# Interface mutations in a minibinder against a HotDog ACOT-type domain

The target was a HotDog ACOT-type domain-containing protein from Bacillota.

Target sequence: MERPIKLCRQTRAIQTHRILPSHCNMHQTLFGGRLMEFIDNCASISVSRHTRSLCVTASMDSLNFIRPLQLSDSTCVETYVSGVGTTSVEVFVKVIGERLETGERYLAATAFLTFVTVPKNGQKVIAPGIKAESPEEILVTSGYEERRQRRLAAKEADQRFNQEINIHQPWLTEE

Starting minibinder sequence: MDINDPDVQRRAARYIAKLGREEYAKDEGPDENVQFAVTQGFVIWFLRDNDPEMVQAGIDALD

All structures and binding effects described here were predicted computationally, and none was measured in an experiment.

## The binder's central loop and flanking helices

The first trial introduced Ala37Lys into the binder's central loop, where alanine only grazed target Val56 and Thr57. The mutation was computed to be favorable, and the variant became the current lead. Lys37 formed a salt bridge with target Asp40 and a backbone-to-backbone hydrogen bond with Thr57. Its long, positive side chain probably helped by reaching a charge that alanine could not engage.

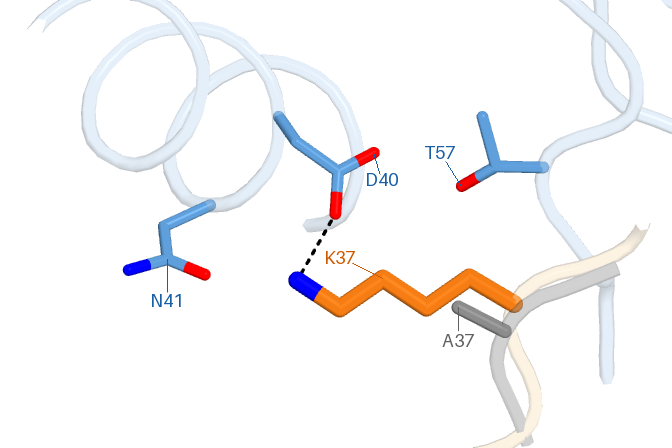
Ala37Lys, with the old side chain in gray, the new one in orange, and target Asp40, Asn41 and Thr57 in blue. Dashes in these pictures mark polar contacts in a single prediction; the text counts only contacts that most of the models share.

The second trial paired Glu28Asp with Lys37Phe. Glu28, in helix 1, had a salt bridge to target Arg151 and a backbone hydrogen bond to Lys155, while Lys37 held target Asp40 and Thr57. The pair was computed to be strongly unfavorable, and no reliable binding pose emerged. Disturbing two salt bridges at once may have been responsible, although the effects could not be separated.

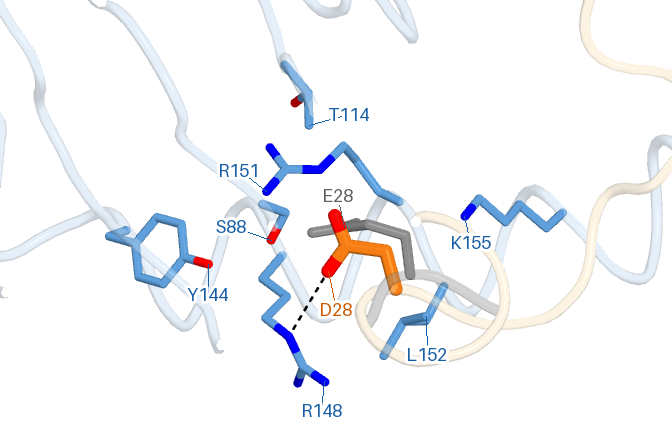
Glu28Asp, shown with target Ser88, Arg148, Arg151 and Lys155.

Glu23Ile and Phe36Met came next. Glu23, in helix 1, hydrogen-bonded to target Thr87 and lay against Pro119, and Phe36 in the loop covered target Val56 and Ala58. This combination was also computed to be highly unfavorable, leaving the binder's placement uncertain. Isoleucine cannot supply a side-chain hydrogen bond and methionine is more flexible than phenylalanine, so either could have contributed.

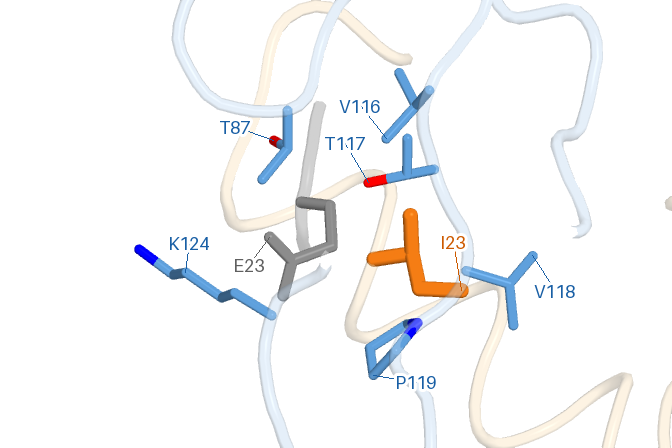
Glu23Ile beside target Thr87, Val118, Pro119 and Lys124.

The fourth trial combined Phe36Ile, at the same contact with target Val56 and Ala58, with Trp45Arg in helix 2, where tryptophan rested on target Ser53 and Leu54. Together they were computed to be favorable, and both entered the current lead. Ile36 kept both partners, Arg45 retained Leu54, and binder Phe42 gained contact with target Val56. A compact branched residue may have suited the small hydrophobic patch, or arginine a partly exposed site, but neither mutation was tested alone.

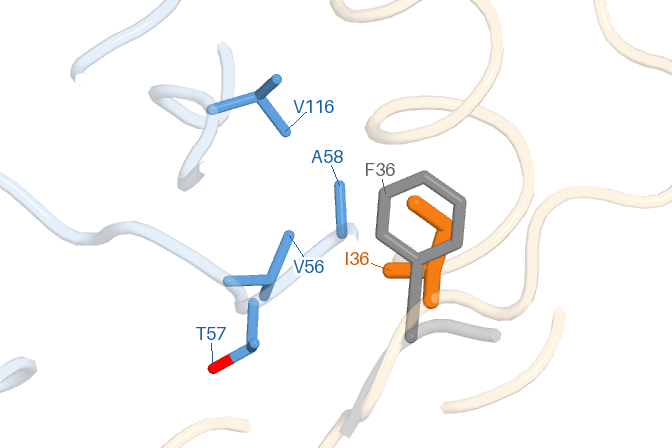
Phe36Ile against target Val56, Thr57, Ala58 and Val116.

Lys37Gln then removed the charge from the loop residue that engaged target Asp40 and Thr57. It was computed to be unfavorable, so lysine stayed. Gln37 preserved the backbone hydrogen bond and packed against Thr57, but its neutral amide could form no salt bridge, which plausibly accounted for the cost.

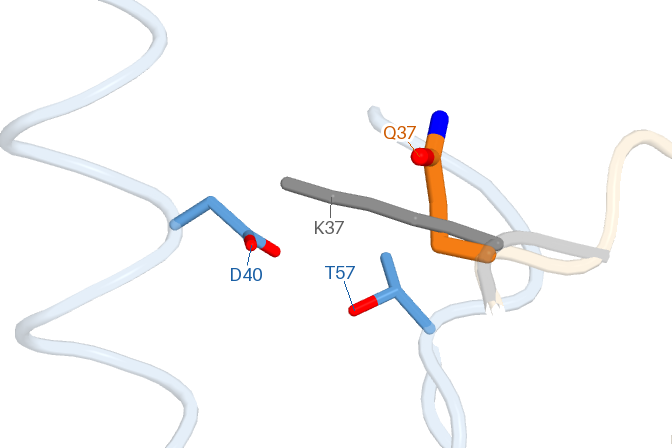
Lys37Gln with target Asp40 and Thr57.

## The target's strand surface and Asn121 loop

Tyr24Ile replaced a helix 1 ring that spanned target Ala58, Thr114, Val116 and Lys155 and hydrogen-bonded to that lysine. The computed effect was about neutral, and the mutation was not kept. Ile24 touched only Ala58 and Val116. Among other shifts, binder Lys37 lost its salt bridge, while binder Leu19 reached target Val118 and binder Glu28 hydrogen-bonded to target Ser88. These gains may have offset the losses.

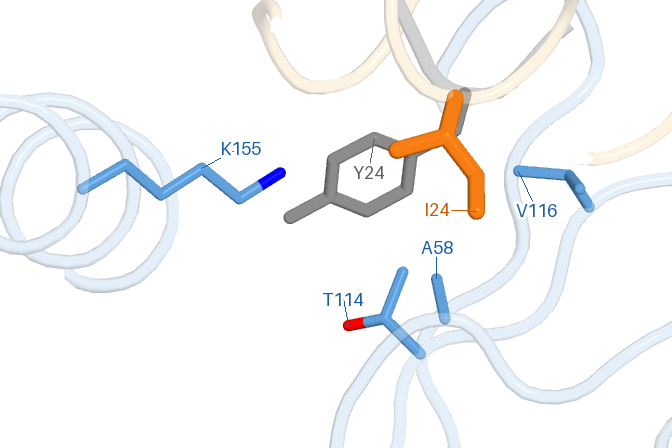
Tyr24Ile among target Ala58, Thr114, Val116 and Lys155.

In helix 3, Met54His altered a residue that leaned on target Asn121. Predicted binding was essentially unchanged, and the current lead retained methionine. His54 made the same contact, and binder Asp51 also packed against Asn121. This polar loop apparently had little preference between the two side chains.

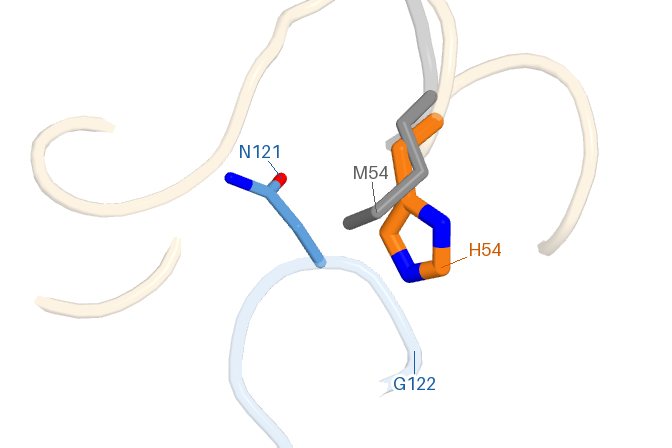
Met54His next to target Asn121 and Gly122.

Tyr24Leu again replaced the tyrosine lying across target Ala58, Thr114, Val116 and Lys155. It too was computed to be neutral and was set aside. Leu24 contacted Ala58 alone, and binder Val34 lost its contact with that residue. Since two aliphatic replacements were tolerated, the ring and hydroxyl appeared dispensable when a hydrophobic side chain remained.

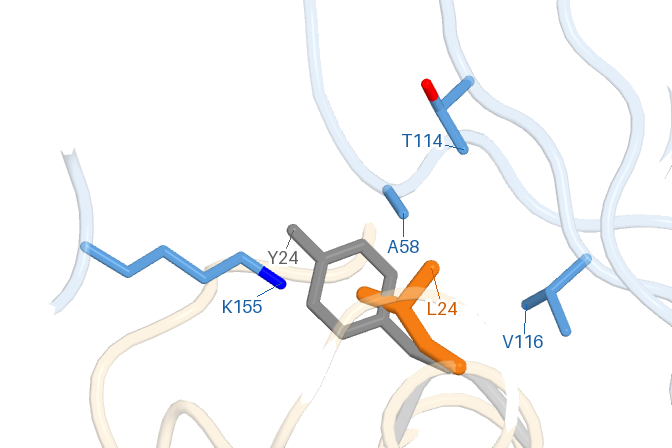
Tyr24Leu among target Ala58, Thr114, Val116 and Lys155.

## The contact faces of helices 1 and 2

The ninth trial joined Gly20Ser to Glu28Asp. Gly20 lay just within reach of target Val56 and Val116, while Glu28 engaged target Arg151 and Lys155. The variant was computed to be strongly unfavorable. Asp28 nevertheless kept both interactions, and Ser20 only brushed target Val56, Val116 and Val118, so the contacts did not explain the result. A hydroxyl may have been poorly accommodated beside three valines, but this trial could not assign the cost.

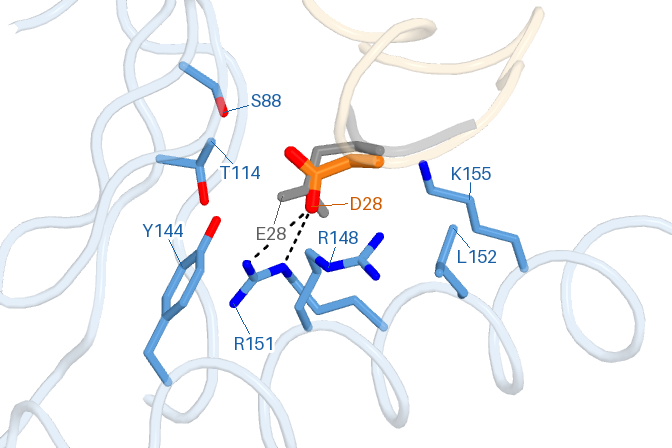
Glu28Asp near target Thr114, Arg151 and Lys155.

Asp27Thr changed a helix 1 residue that nestled against target Gly85, Thr86 and Ser88, hydrogen-bonding to the backbone of Thr86, Thr87 and Ser88 and to the Ser88 side chain. The mutation was computed to be unfavorable. Thr27 kept a hydrogen bond to Ser88 and the one from its own backbone to target Arg148, but lost those to the target backbone. A single hydroxyl probably could not replace a carboxylate, which can accept bonds from several backbone amides at once.

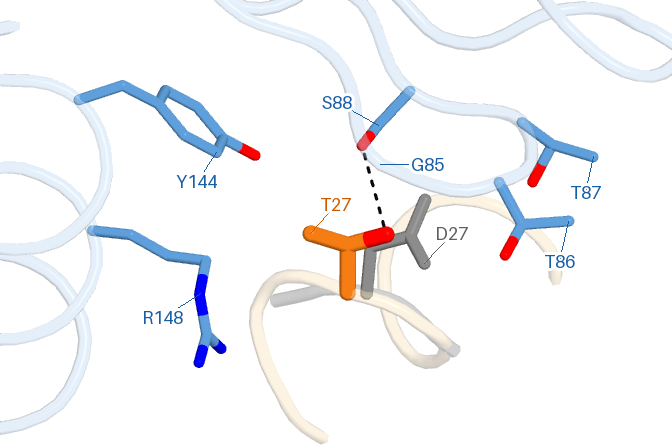
Asp27Thr at target Gly85, Thr86, Thr87, Ser88 and Arg148.

In helix 2, Phe46Asp put an acid in place of a ring seated on target Leu54 and Val118. The computed effect was highly unfavorable. Asp46 reached only Leu54, and binder Phe42 and Arg45 lost their respective contacts with target Val56 and Leu54. Binder Ile16 and Leu19 made new contacts, but these apparently could not compensate for placing a charge on a hydrophobic patch.

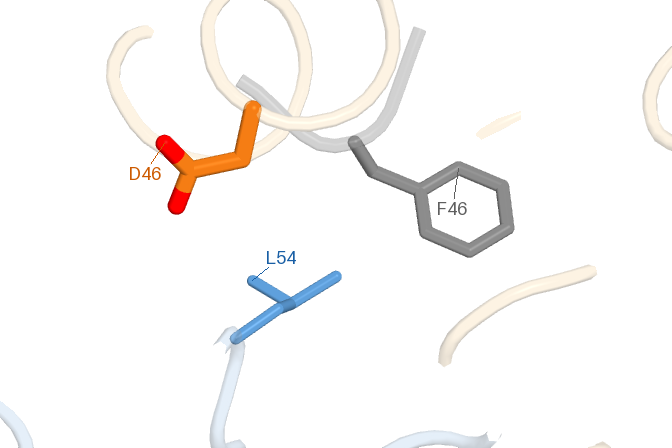
Phe46Asp beside target Leu54, with the old binder superimposed on the new pose.

Glu28Arg reversed the charge of the residue paired with target Arg151 and backbone-bonded to Lys155. It was computed to be strongly unfavorable, and the complex could not be modelled with confidence. Repulsion from target Arg148, Arg151 and Lys155 was a likely cause, perhaps compounded by arginine's bulk. None of these four variants displaced the current lead.

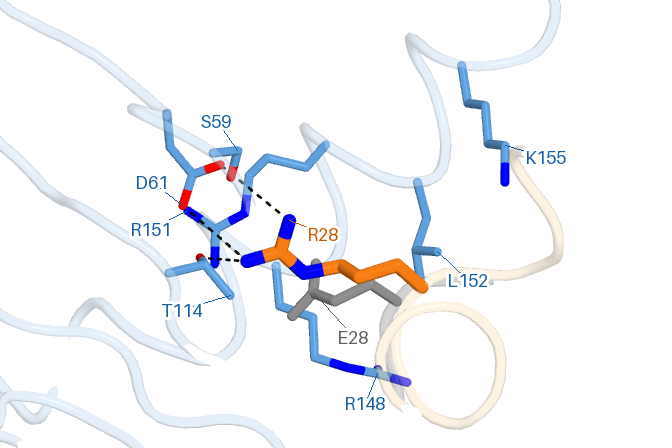
Glu28Arg with target Asp61, Arg148, Arg151 and Lys155.

Phe42Asp exchanged another helix 2 ring, which lay on target Cys55 and Val56, for an acid. This mutation was computed to be favorable and was carried into the current lead. Asp42 touched target Leu54 and Val56, and binder Ile16 gained contact with target Val118. No new polar bond accounted for the benefit, although a smaller side chain may have let the neighboring surfaces settle together.

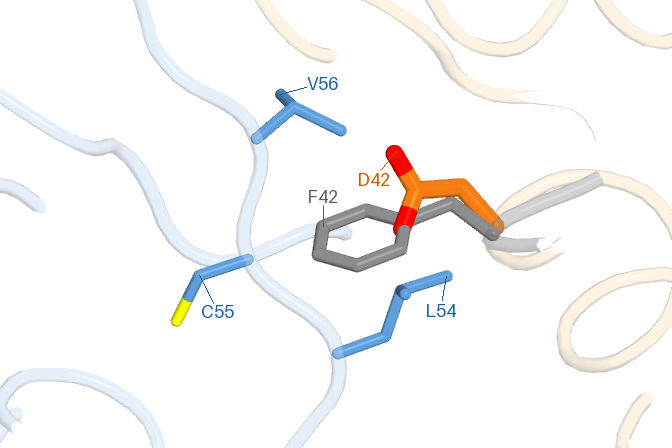
Phe42Asp against target Leu54, Cys55 and Val56.

Asp42Asn then neutralized that aspartate beside target Leu54 and Val56. Little change in binding was computed, and Asp42 remained. Asn42 kept both contacts, while binder Tyr24 and Arg45 added contacts with target Lys155 and Ser53, respectively. The earlier gain therefore seemed to reflect smaller size or polarity more than negative charge.

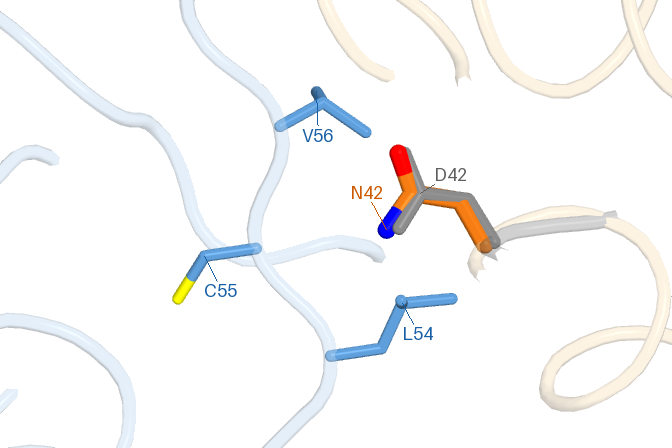
Asp42Asn against target Leu54, Cys55 and Val56.

## Helix 1 between the target's Thr86 loop and basic helix

Asp27Pro replaced the aspartate bonded to target Thr86, Thr87, Ser88 and Arg148. The result was computed to be highly unfavorable. Pro27 made no persistent target contact, and neighboring Glu28 lost its hold on target Arg151 and Lys155, although binder Glu23 gained a salt bridge to target Lys124. Proline probably distorted the helix as well as removing the carboxylate, which would explain why it cost more than threonine.

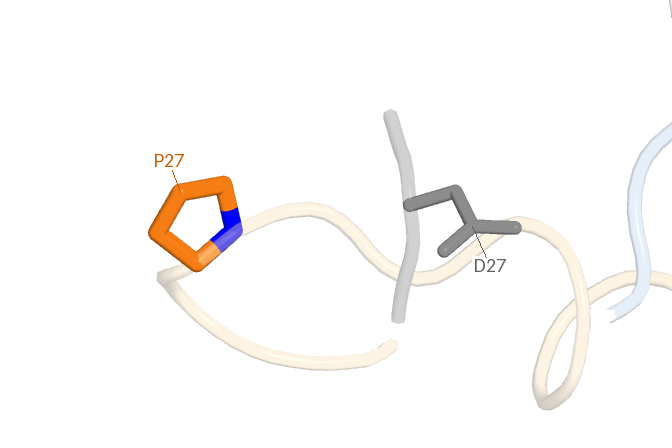
Asp27Pro, with the old binder superimposed on the new pose and no target residue near enough to be drawn.

Tyr24Pro lay one helical turn earlier, where tyrosine covered target Ala58, Thr114 and Val116 and hydrogen-bonded to Lys155. It was computed to be strongly unfavorable and yielded no dependable pose. Because isoleucine and leucine had been tolerated, loss of the ring was an unlikely explanation. More probably, proline's constrained backbone and missing amide hydrogen disrupted helix 1.

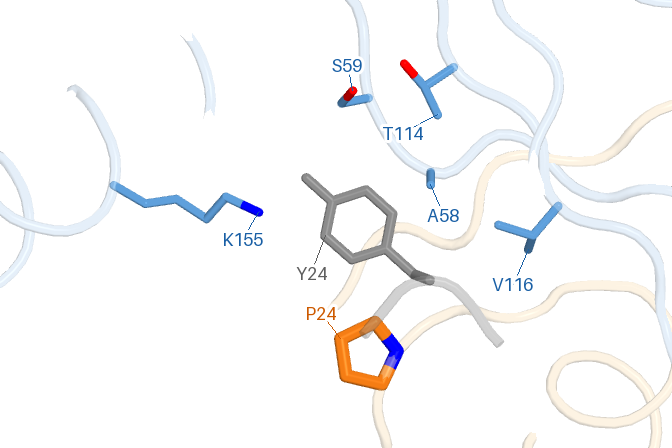
Tyr24Pro with target Ala58, Thr114, Val116 and Lys155, the variant superimposed on the earlier design's pose.

Glu28Asp was next made alone, shortening the side chain at the contact with target Arg151 and Lys155. It was computed to be unfavorable and, like both prolines, was not adopted. The salt bridge and backbone hydrogen bond survived, so glutamate's extra length may simply have given better geometry. The penalty was smaller than in either double mutant, suggesting that Lys37Phe and Gly20Ser had added costs, although those trials started from earlier leads.

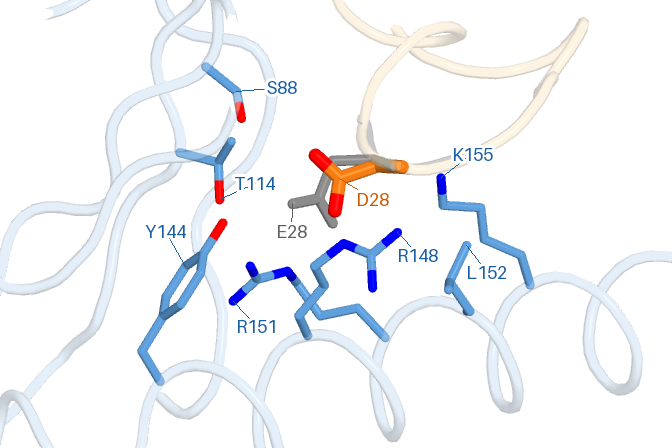
Glu28Asp with target Tyr144, Arg148, Arg151 and Lys155.

## The surface around target Asp40 and Leu54

Lys37Asn placed a short amide at the loop position linked to target Asp40 and Thr57. The computed outcome was unfavorable, and lysine was retained. Like glutamine, Asn37 kept the backbone hydrogen bond but lacked the salt bridge. Both results pointed to a benefit from positive charge near Asp40, even though the Tyr24Ile variant had lost the direct bridge without a net penalty.

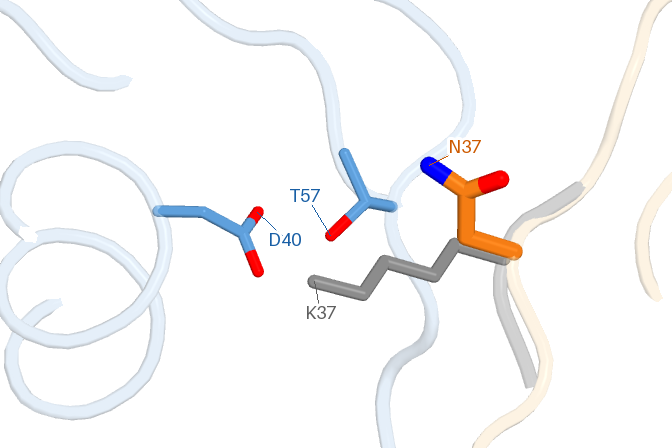
Lys37Asn with target Asp40 and Thr57.

Arg45Tyr put an aromatic ring at the helix 2 position resting on target Leu54. It was computed to be roughly neutral, leaving the current lead unchanged. Tyr45 kept that contact, binder Asp49 gained a salt bridge with target Lys120, and binder Val34 lost contact with target Ala58. Position 45 thus appeared not to require a positive charge.

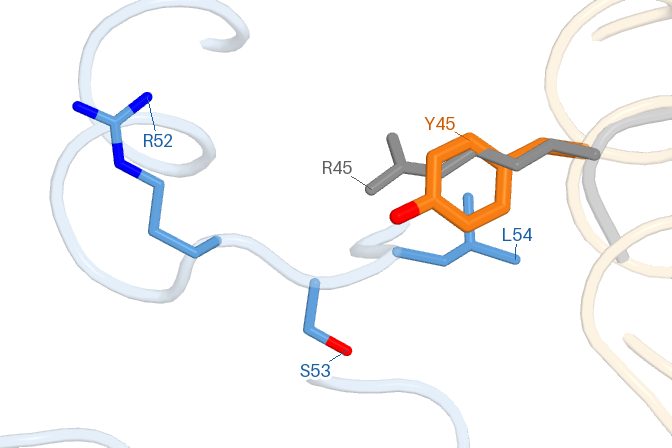
Arg45Tyr beside target Arg52, Ser53 and Leu54.

## The interface as a whole

The best design overall was the lead established in the thirteenth trial, carrying Phe36Ile, Ala37Lys, Phe42Asp and Trp45Arg. Its binding was computed to be far more favorable than that of the starting design, and its interface was predicted with confidence.

Final minibinder sequence: MDINDPDVQRRAARYIAKLGREEYAKDEGPDENVQIKVTQGDVIRFLRDNDPEMVQAGIDALD

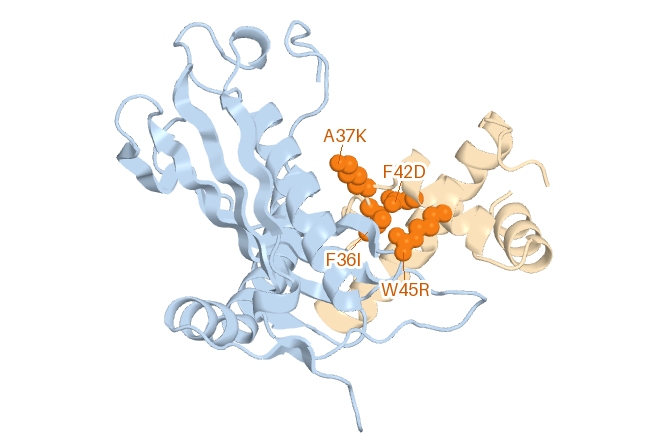
The final complex, with the target in pale blue, the binder in pale orange and the side chains that differ from the start as orange spheres.

The predictions favored a binder anchored by two acids on an intact helix 1: aspartate at position 27 for the target backbone from Thr86 to Ser88, and glutamate at position 28 for target Arg151. They also favored lysine at position 37, facing target Asp40, and a large hydrophobic residue at position 46, where phenylalanine covered target Leu54 and Val118.

At binder position 42, a small polar residue, either aspartate or asparagine, was preferred to phenylalanine. Isoleucine at 36 and arginine at 45 were favored as a pair, although tyrosine served about as well at 45. Position 24 accepted tyrosine, isoleucine or leucine, and position 54 accepted methionine or histidine.

The predictions argued against proline at binder positions 24 and 27, threonine at 27, a shorter or positive side chain at 28, a neutral amide at 37 and an acid at 46. Gly20Ser, Glu23Ile, Phe36Met and Lys37Phe also warranted caution, although each appeared only within an unfavorable pair.